The site on this target, a DUF2147 domain-containing protein from Hyphomicrobiales, posed a mixed chemical problem. Exposed leucines and valines lay beside a tyrosine and charged side chains of both signs, so a partner had to cover a greasy surface while accommodating the charges at its edge. The starting design was a helical minibinder of 66 residues.

Target sequence: MRAVILAGVMSFGLAAQANAAEPIEGTWLRPSTGTLVTFAPCSDGFCGTVQNGEFQGQQIGAMAGSGTNYSGSITDLAEDKTYRGKAAVDGNNMRLEGCVLAVLCRGETWQRQ

Starting binder sequence: SAEAAYKARLVALVSSYMEYVRANKGKLTAGDEERIKASLARDLKAKYGITDPDILDFIFKRVLDQ

Folding the sequences together gives this model.
Amino acid sequence: MRAVILAGVMSFGLAAQANAAEPIEGTWLRPSTGTLVTFAPCSDGFCGTVQNGEFQGQQIGAMAGSGTNYSGSITDLAEDKTYRGKAAVDGNNMRLEGCVLAVLCRGETWQRQ
Amino acid sequence: SAEAAYKARLVALVSSYMEYVRANKGKLTAGDEERIKASLARDLKAKYGITDPDILDFIFKRVLDQ
């Protein structure tokens, strides 16, 4: 062991993937529309997929981050427009917003299911 | 920084329209809303060079959803 290598490798690879689901993961309800979206790991972080209604099966965005705060892109599927996305998770509530010009944001608080 | 000051002024402009709409909630006709959008679009263009229709539409919704 040579073997010194193993200690380093174990800390890096498995810890990043196996420790816990991130707070953004799971299924969230958008109160204004009744839309359900599931966030799950994907190649660039976490991808949200619509679970019900007209847009079932479509992806609304990709978010990167950990713990409380995430950022990336969010698509309003009804408009077919993609915005800079921001998510803040506080337990069973997630503030999910789309933004233009970095500072002008619209969104709402989604509820964990 | 100059970028931070630019963004603060932009937010302040949009917020002034939001406050006007909020103060008159329930009293604005569709014609009033069109005049608000026209005035806001002129200010955004004149002061910040913002003319992208998709960005304008986003800002209109942010202002009118009060």

Binder helix 1 faced target Leu101, Val103 and Leu104, while helix 3 reached across to target Glu79, Lys81, Tyr83 and Arg106. Every structure and every effect on binding came from computation, and none was measured. Mutations were always made in the binder, on the best design so far, called the template.

## Trial 1: Tyr48Leu

Tyr48, in helix 2, had no lasting contact with the target. Carrying Tyr48Leu, the binder was predicted to bind better than the starting design. Leu48 also stayed off the target, and binder Ile50 lost touch with target Leu101, so the contacts did not explain the gain. The variant became the template.

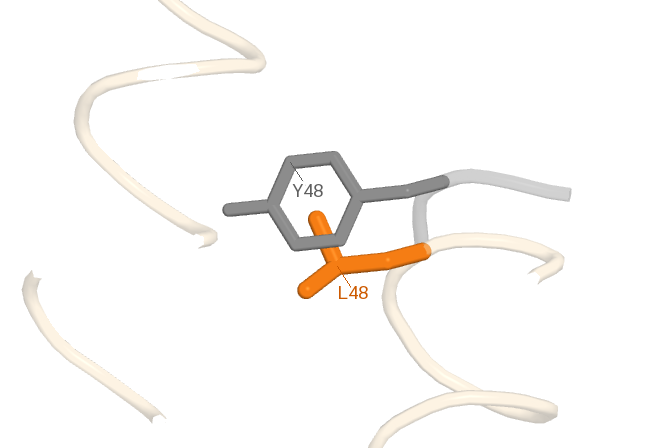
Tyr48Leu, with no target residue near enough to draw; close-ups show old side chains in gray, new ones in orange and target residues in blue. These views use one predicted model apiece and draw its polar contacts as dashes; a bond that most other predictions lack is treated as absent in the text.

## Trial 2: Thr51Asp

Thr51 sat in the loop before helix 3, without a steady target partner. The predicted verdict on Thr51Asp was roughly neutral. Asp51 found no partner either, although binder Ile50 regained target Leu101. The added charge probably lay too far from the target to matter, and the template was kept.

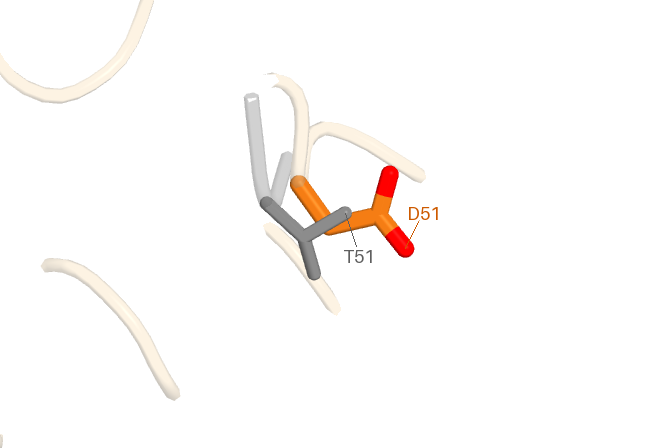
Thr51Asp, with no target residue close enough to show.

## Trial 3: Phe58Met and Lys61Phe

In helix 3, Phe58 nestled among target Tyr83, Gly98, Cys99, Val100, Leu104, Cys105 and Arg106. Lys61 formed a salt bridge with target Glu79 and leaned on Arg106. Under Phe58Met and Lys61Phe, predicted affinity went down sharply. The binder could not be placed reliably. A ring and a charge pair had been removed together, so their shares were unclear. Both mutations were dropped.

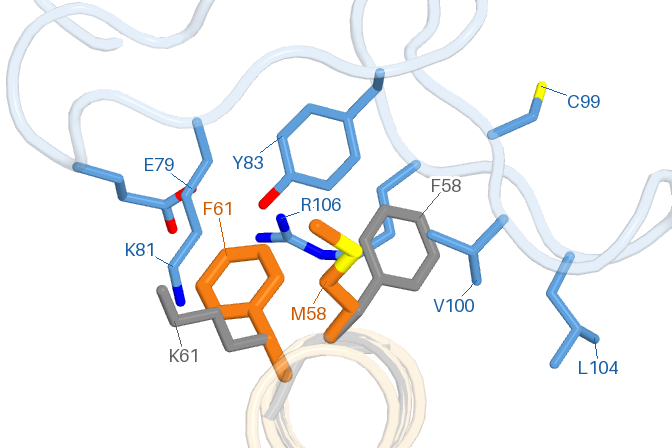
Phe58Met and Lys61Phe laid onto the template's pose, near target Glu79, Tyr83, Val100 and Arg106.

## Trial 4: Leu10Glu and Phe58Ile

Leu10, in helix 1, touched target Leu101 and Leu104, and Phe58 occupied its pocket beside target Tyr83. Here Leu10Glu with Phe58Ile greatly lowered predicted binding. No dependable pose emerged. Either a carboxylate against leucines or a shorter, branched residue in the pocket could have been responsible. Neither was kept.

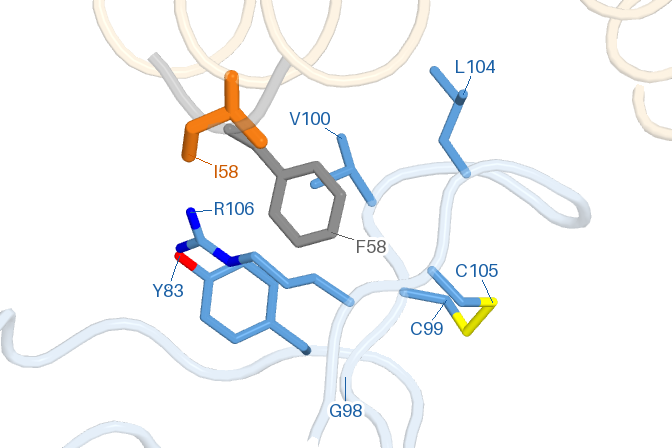
Phe58Ile beside target Tyr83, Val100, Leu104 and Arg106.

## Trial 5: Ala23Arg and Lys25Pro

Neither Ala23 in helix 1 nor Lys25 in the following loop held on to the target. For the Ala23Arg and Lys25Pro variant, the predicted strength of binding grew. The new residues likewise made no stable target contact. Proline might have stiffened the loop, but the interface offered no explanation, and neither mutation could be credited alone. Both entered the template.

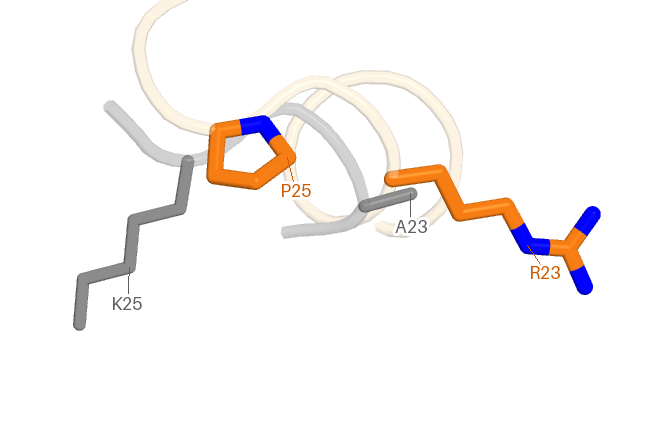
Ala23Arg and Lys25Pro, with no target residue within drawing range.

## Trial 6: Lys61Glu

Lys61 paired with target Glu79 and rested against Arg106. The charge reversal Lys61Glu was worth a look, because it impaired predicted binding. Glu61 kept the contact with Arg106 and made a salt bridge to it, while binder Asp57 no longer sat near the like charge of Glu79. These apparent advantages evidently did not repay the lost bridge to Glu79. Lys61 stayed.

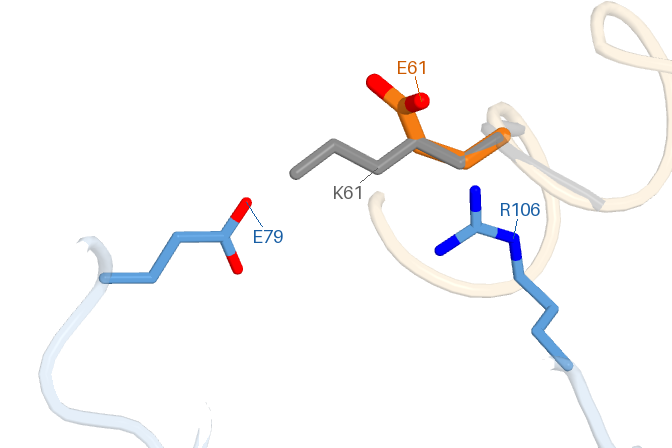
Lys61Glu with target Glu79 and Arg106.

## Trial 7: Ile55Phe and Asp57Asn

In helix 3, Ile55 touched target Leu101, and Asp57 lay near the similarly charged target Glu79. Carrying Ile55Phe and Asp57Asn, the binder was predicted to bind far more weakly than the template. Its position on the target became uncertain. The larger ring may have crowded Leu101, outweighing any relief of repulsion, but the mutations were not tested separately. Both were discarded.

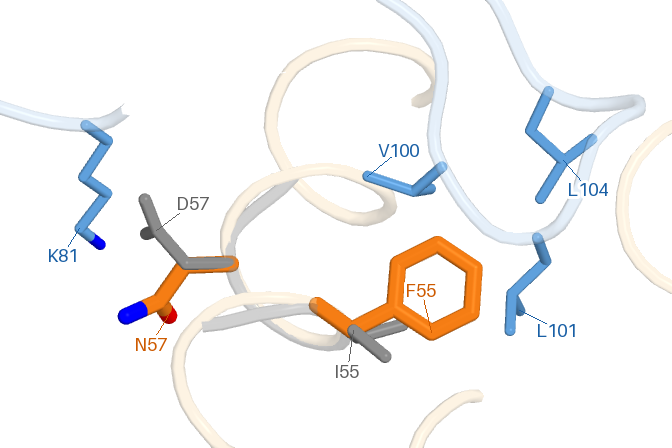
Ile55Phe and Asp57Asn laid onto the template's pose, near target Lys81, Val100, Leu101 and Leu104.

## Trial 8: Leu10Phe

Leu10 lay against target Leu101 and Leu104. The computed verdict on Leu10Phe was a large loss. Phe10 kept both partners and added Val103, but binder Lys7 lost Val103 and binder Ile55 lost Leu101. The salt bridge to target Lys81 passed from binder Asp54 to Asp52, and like charges met: binder Asp54 with target Glu79, and binder Lys61 with target Arg106. The bulky ring seemed to have shifted the whole interface, and Leu10 was retained.

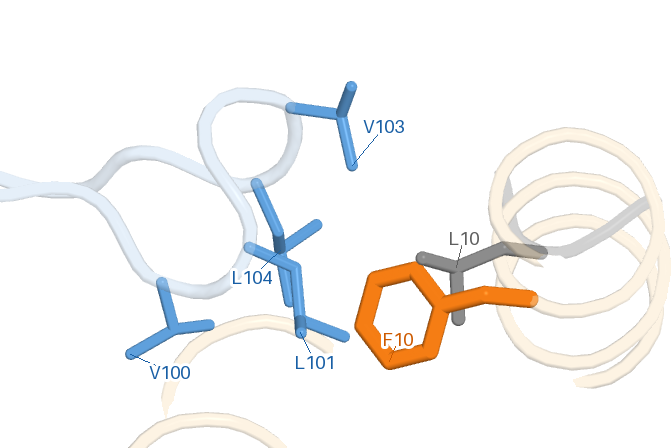
Leu10Phe among target Val100, Leu101, Val103 and Leu104.

## Trial 9: Phe58Leu

Phe58 lay between target Tyr83 and the strands carrying Val100 and Leu104. Under Phe58Leu, modelled affinity fell steeply. No trustworthy arrangement of the two chains was found. Leucine preserved the hydrophobic character, so the pocket probably also required the size or flat face of the ring. The template was unchanged.

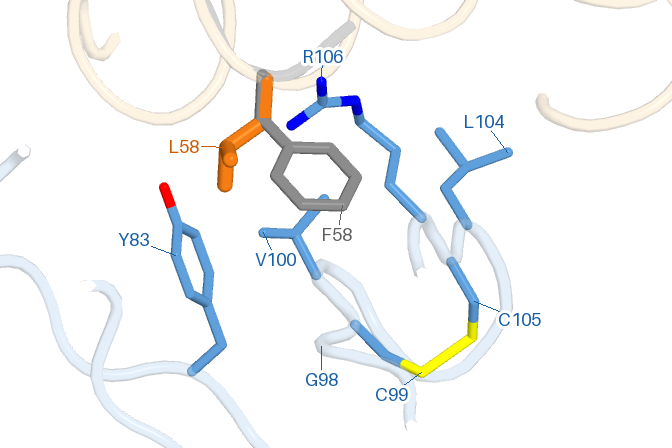
Phe58Leu laid onto the template's pose, beside target Tyr83, Val100, Leu104 and Arg106.

## Trial 10: Phe58Ile

The Phe58 ring also reached target Gly98, Cys99 and Cys105. Here Phe58Ile, now on its own, lowered predicted binding severely. The binder again lacked a reliable placement, probably because a short, branched side chain could not span the pocket. This mutation was therefore sufficient for a loss like that of trial 4, and it was rejected.

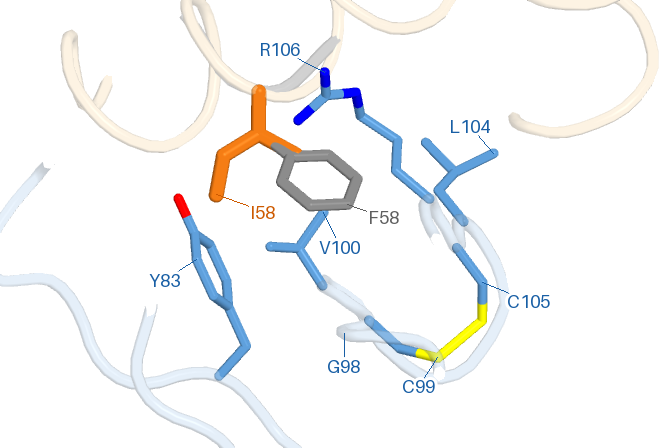
Phe58Ile laid onto the template's pose, beside target Tyr83, Gly98, Cys99 and Cys105.

## Trial 11: Lys7Phe and Leu48Phe

Lys7, in helix 1, rested on target Val103, whereas Leu48 had no regular target contact. For the Lys7Phe and Leu48Phe variant, the expected strength of binding shrank. Phe7 still touched Val103, and Phe48 stayed off the target. Restoring a ring at position 48 may have undone the gain of trial 1, but the contacts did not identify the cause. Neither was carried forward.

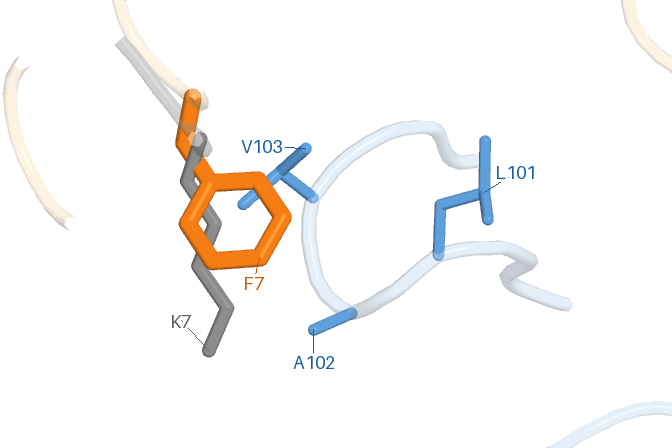
Lys7Phe beside target Leu101, Ala102 and Val103.

## Trial 12: Leu10Gln

Leu10 covered target Leu101 and Leu104. Leu10Gln was of interest because it greatly impaired predicted binding. The complex could not be modelled with confidence. An amide between two leucines would have lacked hydrogen-bond partners, and together with the phenylalanine result this suggested a need for a nonpolar residue of moderate size. Leu10 remained.

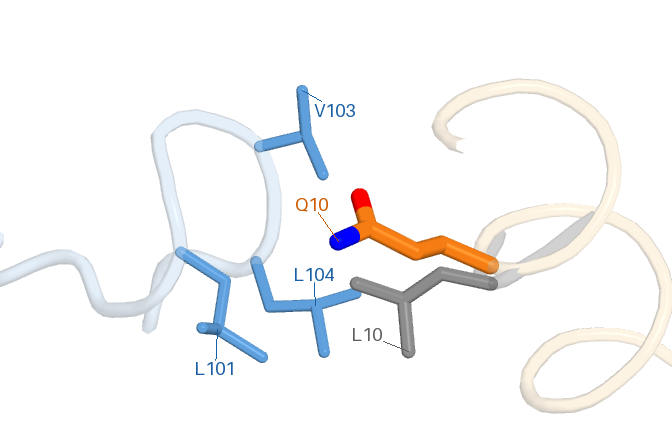
Leu10Gln laid onto the template's pose, near target Leu101, Val103 and Leu104.

## Trial 13: Phe58Gly

Phe58 spanned the pocket from target Tyr83 to Leu104. Carrying Phe58Gly, the binder fell far below the template in predicted binding. It adopted no convincing pose. Removing the side chain presumably emptied the pocket, and glycine may also have loosened helix 3. The mutation was dropped.

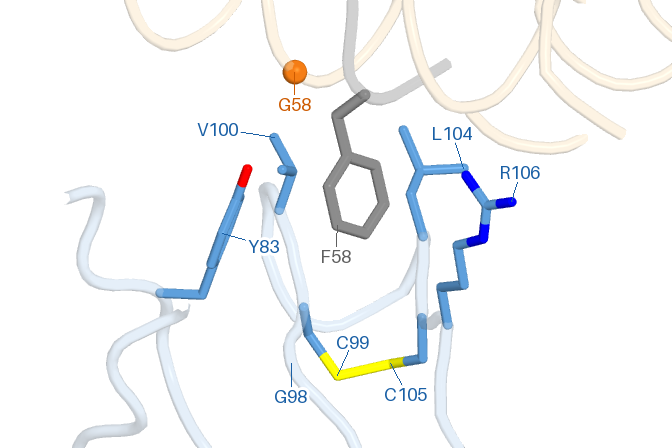
Phe58Gly beside target Tyr83, Val100, Leu104 and Arg106.

## Trial 14: Arg62Leu

Arg62, in helix 3, hydrogen-bonded to the backbone of target Cys105 and lay along Arg106. The predicted verdict on Arg62Leu was a gain. Leu62 gave up the hydrogen bond, kept Arg106 and added target Leu104. Extending the nonpolar contact, and perhaps removing a positive charge beside Arg106, seemed to be worth more than that bond. The variant became the template.

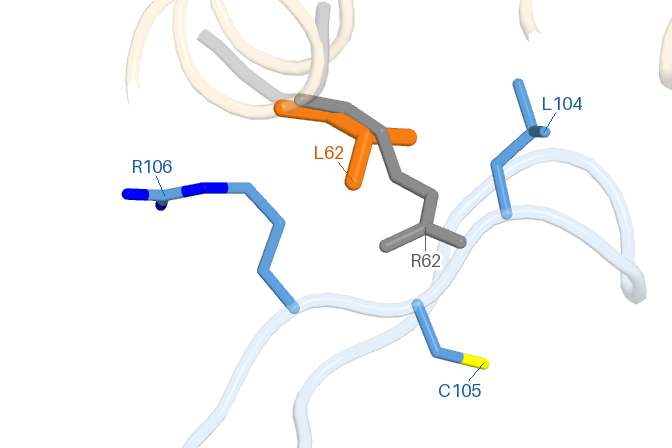
Arg62Leu with target Leu104, Cys105 and Arg106.

## Trial 15: Asp54Asn and Asp65Gln

Asp54, in helix 3, touched target Lys81 and formed a salt bridge with it. Asp65, in the binder's tail, bridged to target Arg106. Under Asp54Asn and Asp65Gln, predicted affinity held about steady. Asn54 stayed against Lys81 through a hydrogen bond, while Gln65 only grazed Arg106. These charge pairs probably contributed little, as is common where water competes for them. The template was kept.

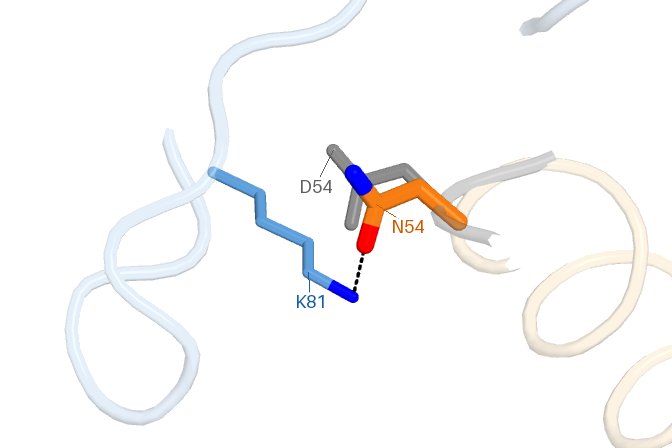
Asp54Asn beside target Lys81.

## Trial 16: Phe58Met

Phe58 touched target Tyr83 and Val100, along with Gly98, Cys99 and Leu104 through Arg106. Here Phe58Met, without the accompanying mutation of trial 3, lowered computed binding by a wide margin. Met58 kept only Tyr83 and Val100 and picked up Lys81, while binder Ile55 gained target Val100. The flexible chain apparently could not fill the space of the ring. Phe58 stayed.

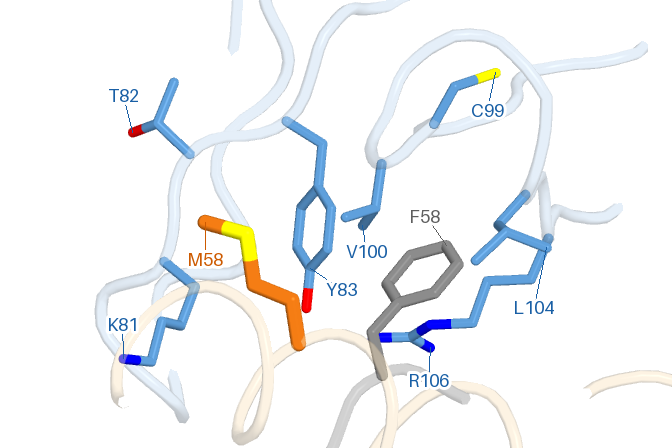
Phe58Met among target Lys81, Tyr83, Val100, Leu104 and Arg106.

## Trial 17: Ile50Gly and Phe58Ala

Ile50 reached target Leu101 from the loop before helix 3, and Phe58 sat in its pocket. For the Ile50Gly and Phe58Ala variant, the predicted strength of binding shrank drastically. No credible placement was obtained. Given the other substitutions at position 58, losing the ring was probably enough, which left the role of Ile50 unresolved. Both were discarded.

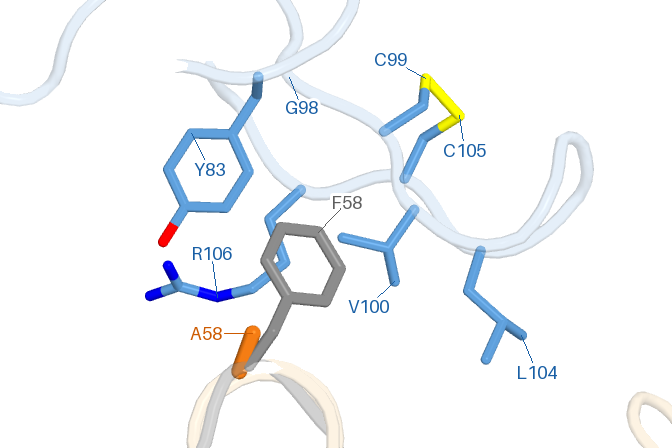
Phe58Ala laid onto the template's pose, beside target Tyr83, Val100, Leu104 and Arg106.

## Trial 18: Val14Leu and Leu62Ala

Val14, in helix 1, and Leu62 both touched target Leu104, and Leu62 also met Arg106. Val14Leu with Leu62Ala was notable because it badly impaired predicted binding. Leu14 kept Leu104, but Ala62 reached only Arg106. Binder Leu10, Val11 and Ile50 lost target Leu104, Val103 and Leu101, respectively. Added bulk may have displaced helix 1 while alanine uncovered Leu104, though the effects could not be separated. Neither was kept.

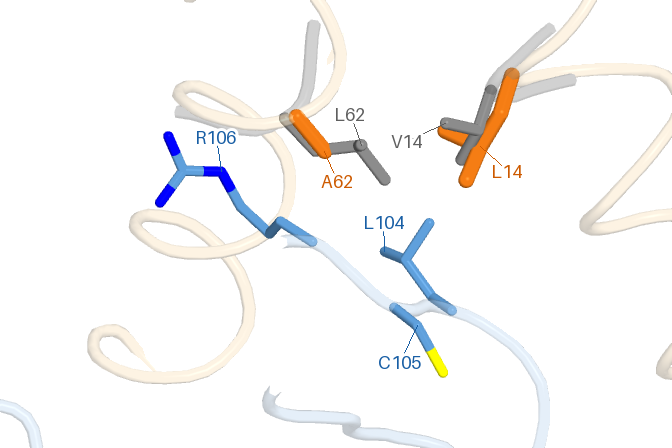
Val14Leu and Leu62Ala near target Leu104, Cys105 and Arg106.

## Trial 19: Ile59Val and Leu62Ala

Ile59 and Leu62 met target Leu104 from helix 3, with Leu62 extending to Arg106. Carrying Ile59Val and Leu62Ala, the binder was predicted to bind much less well than the template. Val59 only brushed Leu104, and Ala62 scarcely reached Arg106. Binder Ile55 gained target Val100, while binder Ile50 lost Leu101. Shortening both side chains probably left Leu104 poorly covered. Leu62Ala was shared with trial 18 but never tested alone. The template stood.

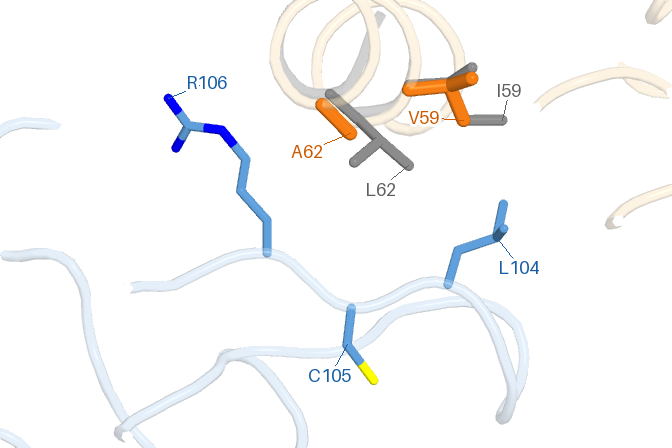
Ile59Val and Leu62Ala near target Leu104, Cys105 and Arg106.

## The final design and what the target favored

The best design came from trial 14 and carried Ala23Arg, Lys25Pro, Tyr48Leu and Arg62Leu. It was predicted to bind far better than the starting design, with a confidently modelled interface, although only Leu62 among the new residues touched the target.

Final binder sequence: SAEAAYKARLVALVSSYMEYVRRNPGKLTAGDEERIKASLARDLKAKLGITDPDILDFIFKLVLDQ

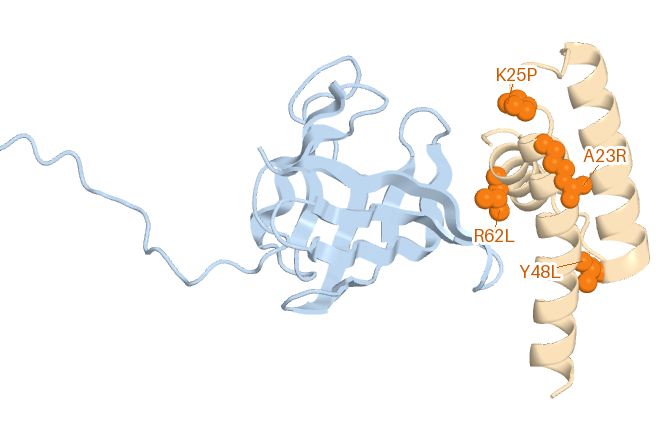
The final complex, with the target in pale blue, the binder in pale orange and side chains that differ from the start as orange spheres.

The predictions favored, above all, phenylalanine at binder position 58, in the pocket lined by target Tyr83, Gly98 to Val100 and Leu104 to Arg106. Methionine, leucine, isoleucine and glycine each fell far short there. Position 10 called for leucine against target Leu101 and Leu104, with both a larger ring and a polar amide disfavored. At position 62, leucine was preferred to arginine. Binder Val11, Val14, Ile55 and Ile59 completed the nonpolar cover of target Leu101, Val103 and Leu104, though none was tested alone.

At the rim, the predictions favored lysine over glutamate at binder position 61, facing target Glu79, while neutral amides were tolerated together at positions 54 and 65. The changes to avoid were removing the Phe58 ring, adding bulk or polarity at position 10, reversing the charge of Lys61, and trimming Ile59 and Leu62 together beside target Leu104.